Reshaping an antibody against a PadR-like regulator

A tyrosine projects from a helix of the target, a PadR-like family transcriptional regulator from Eubacteriales, offering a binder both an aromatic ring and a hydroxyl. Nearby lie strands bearing lysine and arginine.

Target sequence: MPSDNSLYSGDMTMLILKLLENKDMYGYEMIETLQINSNNMFQFKAGTLYPLLHTLVNQNYLNCCEKEANGKIRKYYSLTSQGKKLLQDKTSIWKKYVKTMASVLEVEVY

Starting antibody Fv: VH: QVQLVQSGAEVKKPGSSVKVSCKASGGTFTDILTHWVRQAPGQGLEWIGRIDPDDGNANYNQKFKGRATITADKSTSTAYMELSSLRSEDTAVYYCARQEFEDDDDDIYWGQGTLVTVSS VL: QIQLTQSPSSLSASVGDRVTITCSASSSVDLIYWYQQKPGKAPKAWIYYNSSLFSGVPSRFSGSGSGTDYTLTISSLQPEDFATYYCQQMGYRTGTFGGGTKVEIK

The predicted pose of the binder on its target:
Amino acid sequence: MPSDNSLYSGDMTMLILKLLENKDMYGYEMIETLQINSNNMFQFKAGTLYPLLHTLVNQNYLNCCEKEANGKIRKYYSLTSQGKKLLQDKTSIWKKYVKTMASVLEVEVY
Amino acid sequence: QVQLVQSGAEVKKPGSSVKVSCKASGGTFTDILTHWVRQAPGQGLEWIGRIDPDDGNANYNQKFKGRATITADKSTSTAYMELSSLRSEDTAVYYCARQEFEDDDDDIYWGQGTLVTVSS
Amino acid sequence: QIQLTQSPSSLSASVGDRVTITCSASSSVDLIYWYQQKPGKAPKAWIYYNSSLFSGVPSRFSGSGSGTDYTLTISSLQPEDFATYYCQQMGYRTGTFGGGTKVEIK
Repeated sequence: MPSDNSLYSGDMTMLILKLLENKDMYGYEMIETLQINSNNMFQFKAGTLYPLLHTLVNQNYLNCCEKEANGKIRKYYSLTSQGKKLLQDKTSIWKKYVKTMASVLEVEVY
Repeated sequence: QVQLVQSGAEVKKPGSSVKVSCKASGGTFTDILTHWVRQAPGQGLEWIGRIDPDDGNANYNQKFKGRATITADKSTSTAYMELSSLRSEDTAVYYCARQEFEDDDDDIYWGQGTLVTVSS
Repeated sequence: QIQLTQSPSSLSASVGDRVTITCSASSSVDLIYWYQQKPGKAPKAWIYYNSSLFSGVPSRFSGSGSGTDYTLTISSLQPEDFATYYCQQMGYRTGTFGGGTKVEIK
């Protein structure tokens, strides 16, 4: 059963940045990769993902360029240096949150 | 090559309801949003709301919340907009507009429009 | 809800003129779409994501802007560009249109 996909409105940004940490991707590649990596717990919808990708480009967290893939020109996204910093900052906050919650709930978290 | 065909013109009395349909041929039914937009005679475009037909999630312009209902039927590739408690100022051409997302190529297709006339 | 104010509401210009239409938002927006509408016809999608042209849109059209101020520019006006142009703020829960700018060719 998937978790509430809306429970962390900023979580979509962190997930996008994480997917792009080591590889440039086009939008459908991100949708597919997240679905696989989360064992179908998370799904990006194109109608939500693409506007957010363009917002992140406008905010200078991502770059966009055209590359050929599978015989088709696609728009690939990559992290900027500001995007890498944002990922680091969001990851740090997330780790602190999880550690704090685990302590309050008296549970073990990997 | 997506074509949107809307239902025909309607004449309605104040206080009644109208339901306009928008049938798509071609394209996909996922990774899309269907918008409803109206245009009163001599006036500009006014957004009514939109629906994601994959999960039925709809959002409305606050002006129409409580009066407008947007639905979709995936099996027939048809979206609907119903407007209740009609008034004379609801006289307008009602358009559906289908936004498709295909690998970051955004395409928007418009229906032909449906004239709804509200008069006694 | 965000309000979009287009300026001018109408203009008249000659073939070959550079035309600029503005769309000002009441608060910051990230993404603006533009539409062209000719009399008696449904609107046509023209510009998306602030500056990207839809397929078939002539390269004399451009979009720019950020924050609260966006523009559509026609670098060299042609007779077929007579139309009304609308901006739209497209968000997850919003779809507000500007009031339109009518372009007439002398």

All structures and binding effects here are computed predictions, not experimental findings. Numbering is sequential along each chain. Antibody residues are labelled VH or VL, and unlabelled residues belong to the target.

Initially, VH Phe101 in CDR-H3 rests against Ala46, Gly47 and that tyrosine, Tyr50. VH Glu102 and VH Asp103 form salt bridges with Lys72 and Arg74, respectively, while CDR-H2 aspartates pair with Lys45. Each mutant is built from, and compared with, the best design so far, called the incumbent.

With VH Q99R and VL S52I, predicted affinity is compromised. Neither original residue, in CDR-H3 or CDR-L2, touches the target steadily, and the mutant has no reliable modelled pose, so contacts cannot explain the loss. Both replacements are dropped.

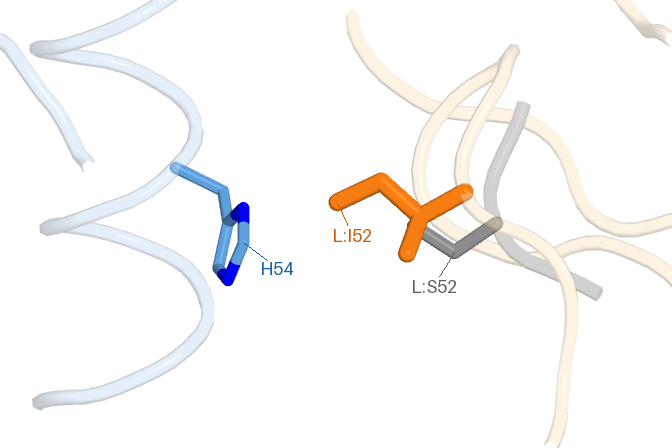
VL S52I is shown near His54, with old side chains gray, new ones orange and target residues blue in all close-ups. Dashes in these pictures mark polar contacts in a single prediction; the discussion ignores those that don't recur across predictions.

Carrying VH F101Y, VH D103Y and VL D30N, the modelled complex appears less stable than the incumbent, which stays. Its geometry is uncertain. VH 103 gives up the charge that pairs with Arg74, and a hydroxyl at VH 101 may crowd the helix. The CDR-L1 replacement neutralizes a residue lying against Thr55.

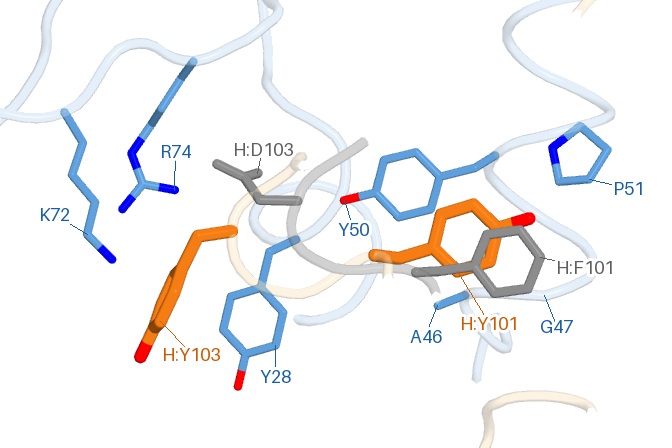
VH D103Y and F101Y are shown with Tyr28, Ala46, Gly47, Tyr50 and Arg74.

VH D103R, VL D30Q and VL Y49I bring a predicted loss of affinity and are discarded. No dependable pose emerges, but arginine at VH 103 could repel Arg74, and isoleucine at VL 49 removes the ring that lies against His54.

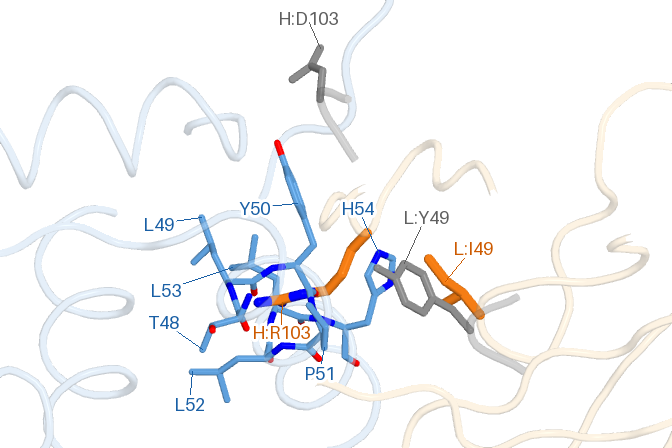
VH D103R and VL Y49I are overlaid on the earlier pose with Tyr50, Pro51 and His54.

Adding VH F29G and VH D31E to CDR-H1 is expected to weaken binding, so the incumbent stands. VH Asp31 touches Ala46, whereas VH Phe29 has no steady target contact. Glycine might loosen the loop, but the mutant cannot be placed reliably and neither replacement is tested alone.

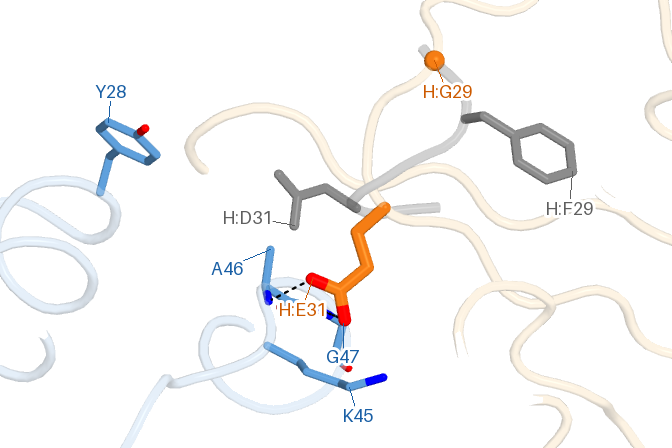
VH D31E and F29G are shown with Tyr28, Lys45, Ala46 and Gly47.

For VH D103L with VH D104R, affinity is estimated to be lower than the incumbent's, and neither is kept. VH Asp104 sits against Tyr50 and Lys75 and hydrogen-bonds to His54 and Tyr77. The new arrangement is unresolved, but removing acids and adding a positive charge probably suits these basic strands poorly.

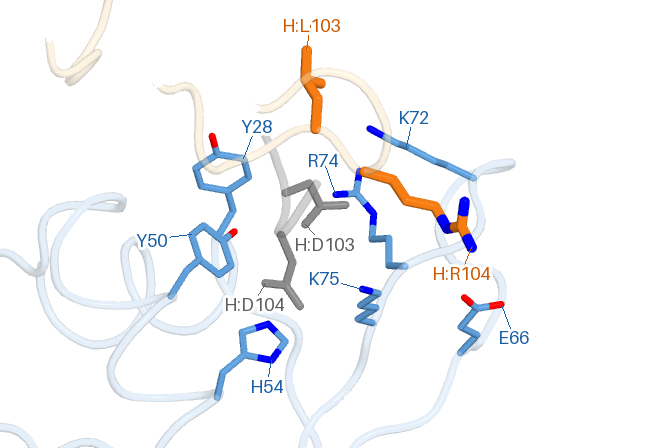
VH D104R and D103L are overlaid on the earlier pose with Tyr50, His54, Arg74 and Lys75.

With VH D103Y, VH D104T and VL Y48F, predicted affinity is reduced, leaving the starting design in place. The same aspartates disappear, along with a framework hydroxyl on a residue that grazes Lys75. Lost charge pairing is plausible, though there is no trustworthy pose to confirm it.

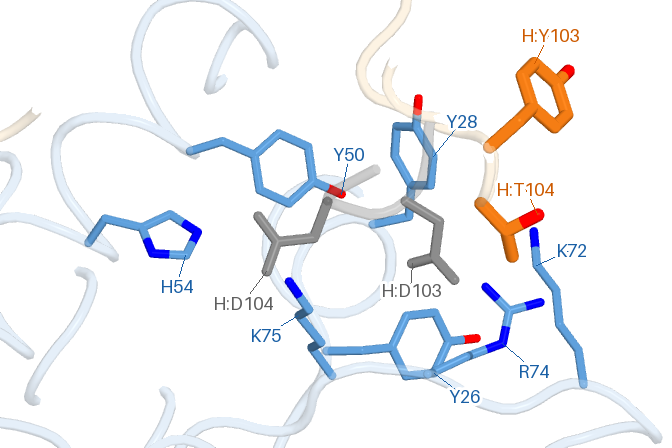
VH D103Y and D104T are overlaid on the earlier pose with Tyr28, Tyr50, Arg74 and Lys75.

Carrying VH A58T, VH E102T and VL F54Y, the modelled complex appears about as stable as the incumbent, which is retained. VH 102 exchanges its Lys72 salt bridge for a glancing contact with Tyr50, suggesting that this bridge is dispensable. The other positions have no steady target contact before or after.

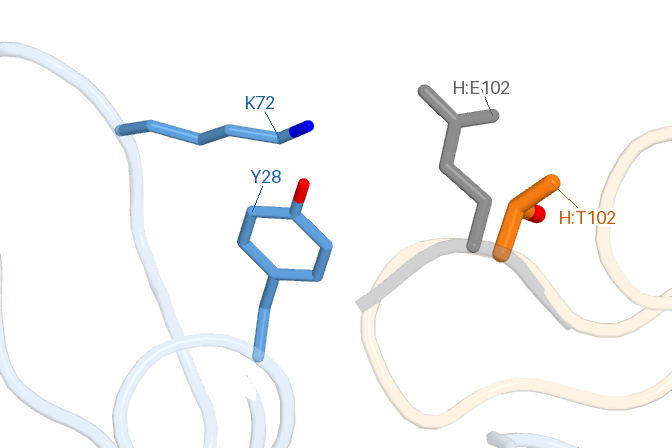
VH E102T is shown with Tyr28 and Lys72.

Adding VH D31E, VH E102T and VL S52I is expected to tighten binding, and this mutant becomes the incumbent. The longer VH Glu31 reaches Tyr28 as well as Ala46. VH Thr102 leaves Lys72 and brushes Tyr28 and Tyr50, while VL Ile52 just reaches His54.

Neighbours adjust too. VH Asp103 loses its Arg74 salt bridge but gains contact with Tyr50 and a main-chain hydrogen bond with Lys75, to which VL Tyr48 also now bonds. Each replacement has already appeared in a mutant that brings no gain, so its value may depend on its companions.

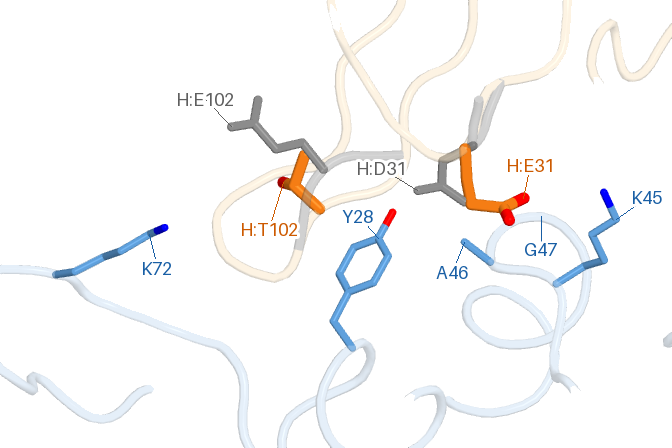
VH D31E and E102T are shown with Tyr28, Ala46 and Lys72.

For VH F101V, VL Y48T and VL N50D, affinity is estimated to be far lower than the incumbent's, and all are dropped. No reliable pose results. Valine probably cannot cover the surface from Ala46 to Pro51 as phenylalanine does, and threonine may be too short to bond with Lys75. The original VL Asn50 only skims Asn58.

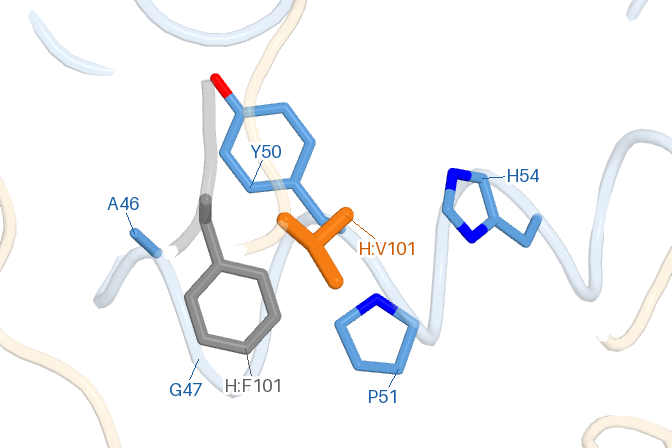
VH F101V is shown with Ala46, Gly47, Tyr50 and Pro51.

With VH D103T and VL T94S, predicted affinity is improved, and both carry forward. VH Thr103 stays against Tyr26, hydrogen-bonds to Arg74, and pairs its backbone with that of Tyr28 instead of Lys75. VH Glu31 gains a bond to the Gly47 backbone, and the VH Thr102 backbone gains one to Tyr50. This reseating may outweigh what is lost: the VH Asp55 bridge to Lys45 and the contacts of VH Phe101 with Tyr28 and Pro51. VL 94, in CDR-L3, remains without steady contact.

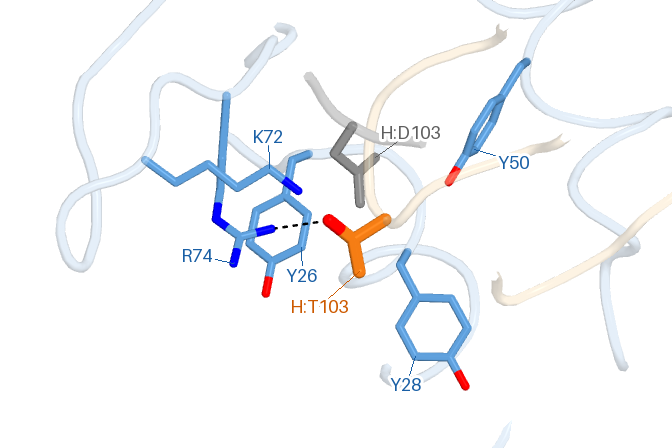
VH D103T is shown with Tyr26, Tyr28, Tyr50 and Arg74, the old binder overlaid on the new pose.

Carrying VH D52P, VH D104N and VL D30N, the modelled complex appears far less stable than the incumbent and is set aside. Proline removes an acid paired with Lys45 and may distort CDR-H2. Asparagine neutralizes VH 104, which lies against Tyr26 and Arg74, and likewise VL 30 beside Thr55. With the pose uncertain, their shares of the loss are unknown.

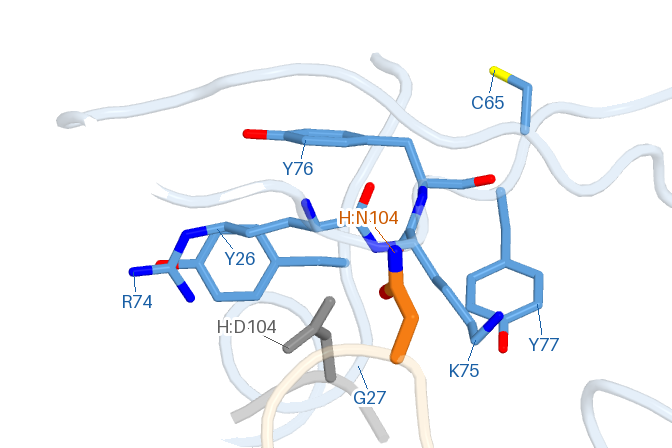
VH D104N is overlaid on the earlier pose with Tyr26, Arg74 and Lys75.

VH D104Y and VL I52Q bring a large predicted loss, and neither is kept. The mutant cannot be positioned with confidence. A bulky, neutral ring may fit badly where aspartate nestles beside Arg74 and bonds to the Lys75 backbone. VL Ile52 contacts His54 and Lys75 only lightly, though its replacement could contribute.

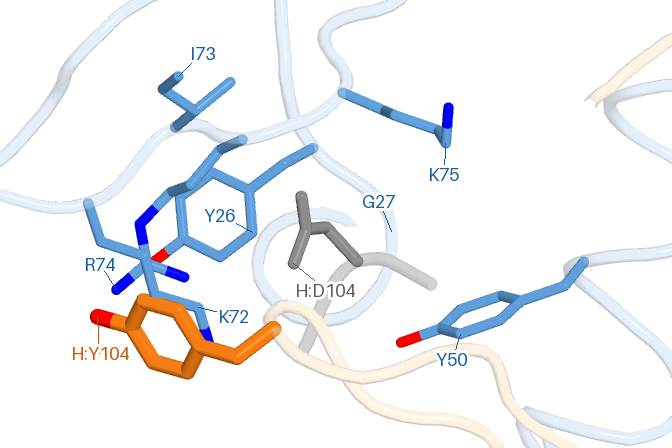
VH D104Y is overlaid on the earlier pose with Tyr26, Arg74 and Lys75.

Adding VH T30I, VH T103D and VL D30N is expected to make binding much tighter, giving a new incumbent. The restored aspartate keeps threonine's backbone bonds to Tyr28 and Tyr50 while adding salt bridges to Lys72 and Arg74. VH Ile30 offers Tyr28 a more hydrophobic partner, VL Asn30 stays against Thr55, and VH Asp54 gains a bridge to Lys45. Returning charge to a reseated loop is an attractive explanation, but the gain belongs to the whole set.

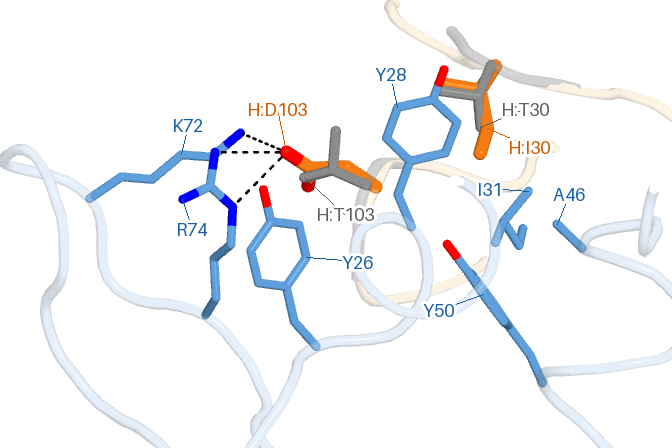
VH T103D and T30I are shown with Tyr26, Tyr28, Lys72 and Arg74.

For VH E31Q, VH T102D and VL G95A, affinity is estimated to be close to that of the incumbent, which stays. Glutamine preserves the hydrogen bonds to the Ala46 and Gly47 backbone, and VH 102 still reaches Tyr50 through its main chain, which may explain the tolerance. VH Ile30 gains contact with Ala46, VH Asp54 loses its bridge, and VL 95 makes no steady contact.

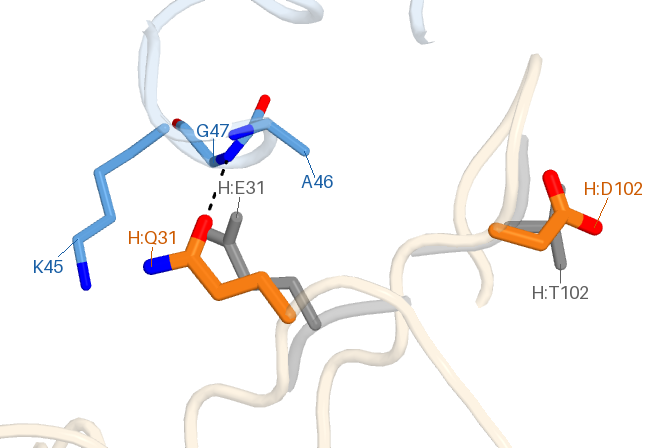
VH E31Q and T102D are shown with Lys45, Ala46 and Gly47.

With VH D106E and VL M90L, predicted affinity is improved, and both are adopted. These conservative replacements in CDR-H3 and CDR-L3 have no steady target contact before or after, so the interface does not explain the gain.

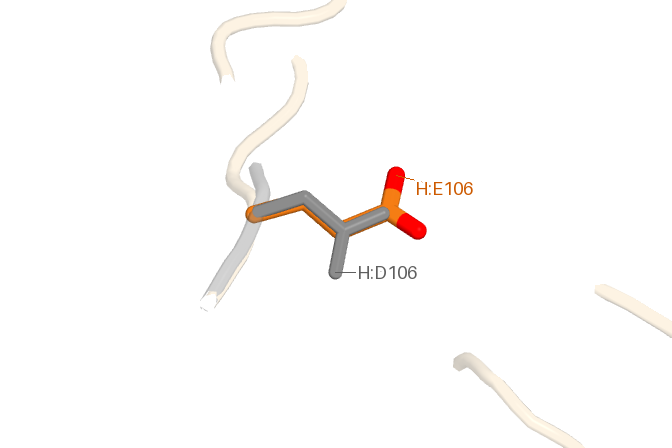
VH D106E is shown with no target residue close enough to draw.

Carrying VH A58T, VH D107E and VL F54Y, the modelled complex appears about as stable as the incumbent, so none is retained. Neither the old nor the new residues, in CDR-H2, CDR-H3 and CDR-L2, engage the target steadily.

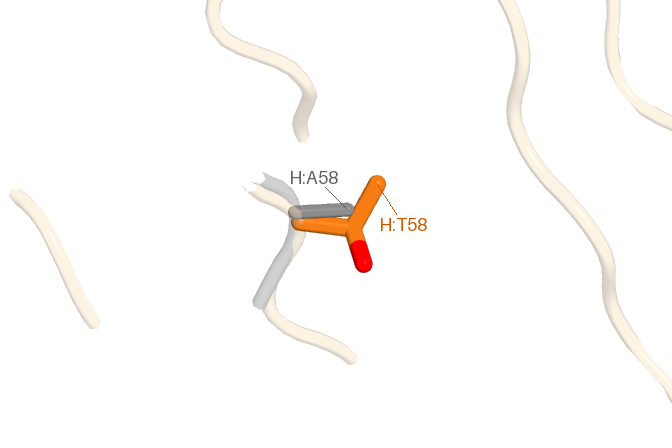
VH A58T is shown with no target residue close enough to draw.

The best design overall carries VH T30I, D31E, E102T and D106E, with VL D30N, S52I, M90L and T94S. It is predicted to bind far better than the start, through a confidently modelled interface.

Final sequence: VH: QVQLVQSGAEVKKPGSSVKVSCKASGGTFIEILTHWVRQAPGQGLEWIGRIDPDDGNANYNQKFKGRATITADKSTSTAYMELSSLRSEDTAVYYCARQEFTDDDEDIYWGQGTLVTVSS VL: QIQLTQSPSSLSASVGDRVTITCSASSSVNLIYWYQQKPGKAPKAWIYYNSILFSGVPSRFSGSGSGTDYTLTISSLQPEDFATYYCQQLGYRSGTFGGGTKVEIK

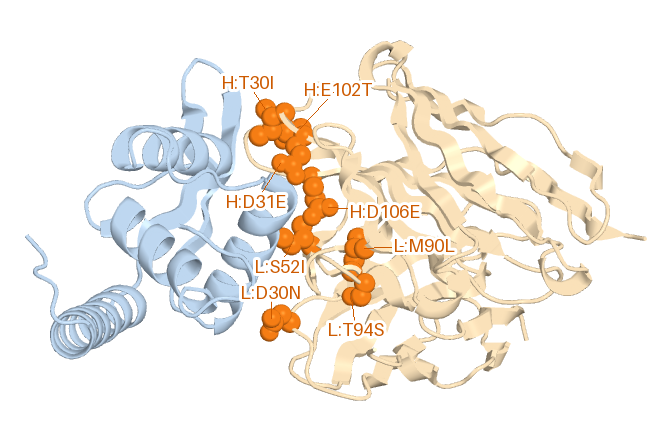
The final complex shows the target in pale blue and the binder in pale orange, with side chains that differ from the start as orange spheres.

For this target, the predictions favor an aromatic residue followed by short acids in CDR-H3. VH Phe101 covers Ala46, Gly47 and Tyr50, while VH Asp103, VH Asp104 and VH Asp105 meet the basic patch of Lys72, Arg74 and Lys75. VH 103 also accommodates threonine, and VH 102, which bonds through its backbone, accepts threonine or aspartate.

Around this core, they favor hydrophobic VH Ile30 against Tyr28, glutamate or glutamine at VH 31 for bonding to the target backbone, and acids at VH 52 and 54 for Lys45. VL Leu31, VL Tyr49 and VL Ile52 supply packing across Pro51 and His54, VL Asn30 meets Thr55, and VL Tyr48 hydrogen-bonds to Lys75. Although every replacement is judged in combination, the predictions argue against bulky or positive residues at VH 103, replacing VH Asp104 or VH Phe101, and stripping away the interface tyrosines of VL.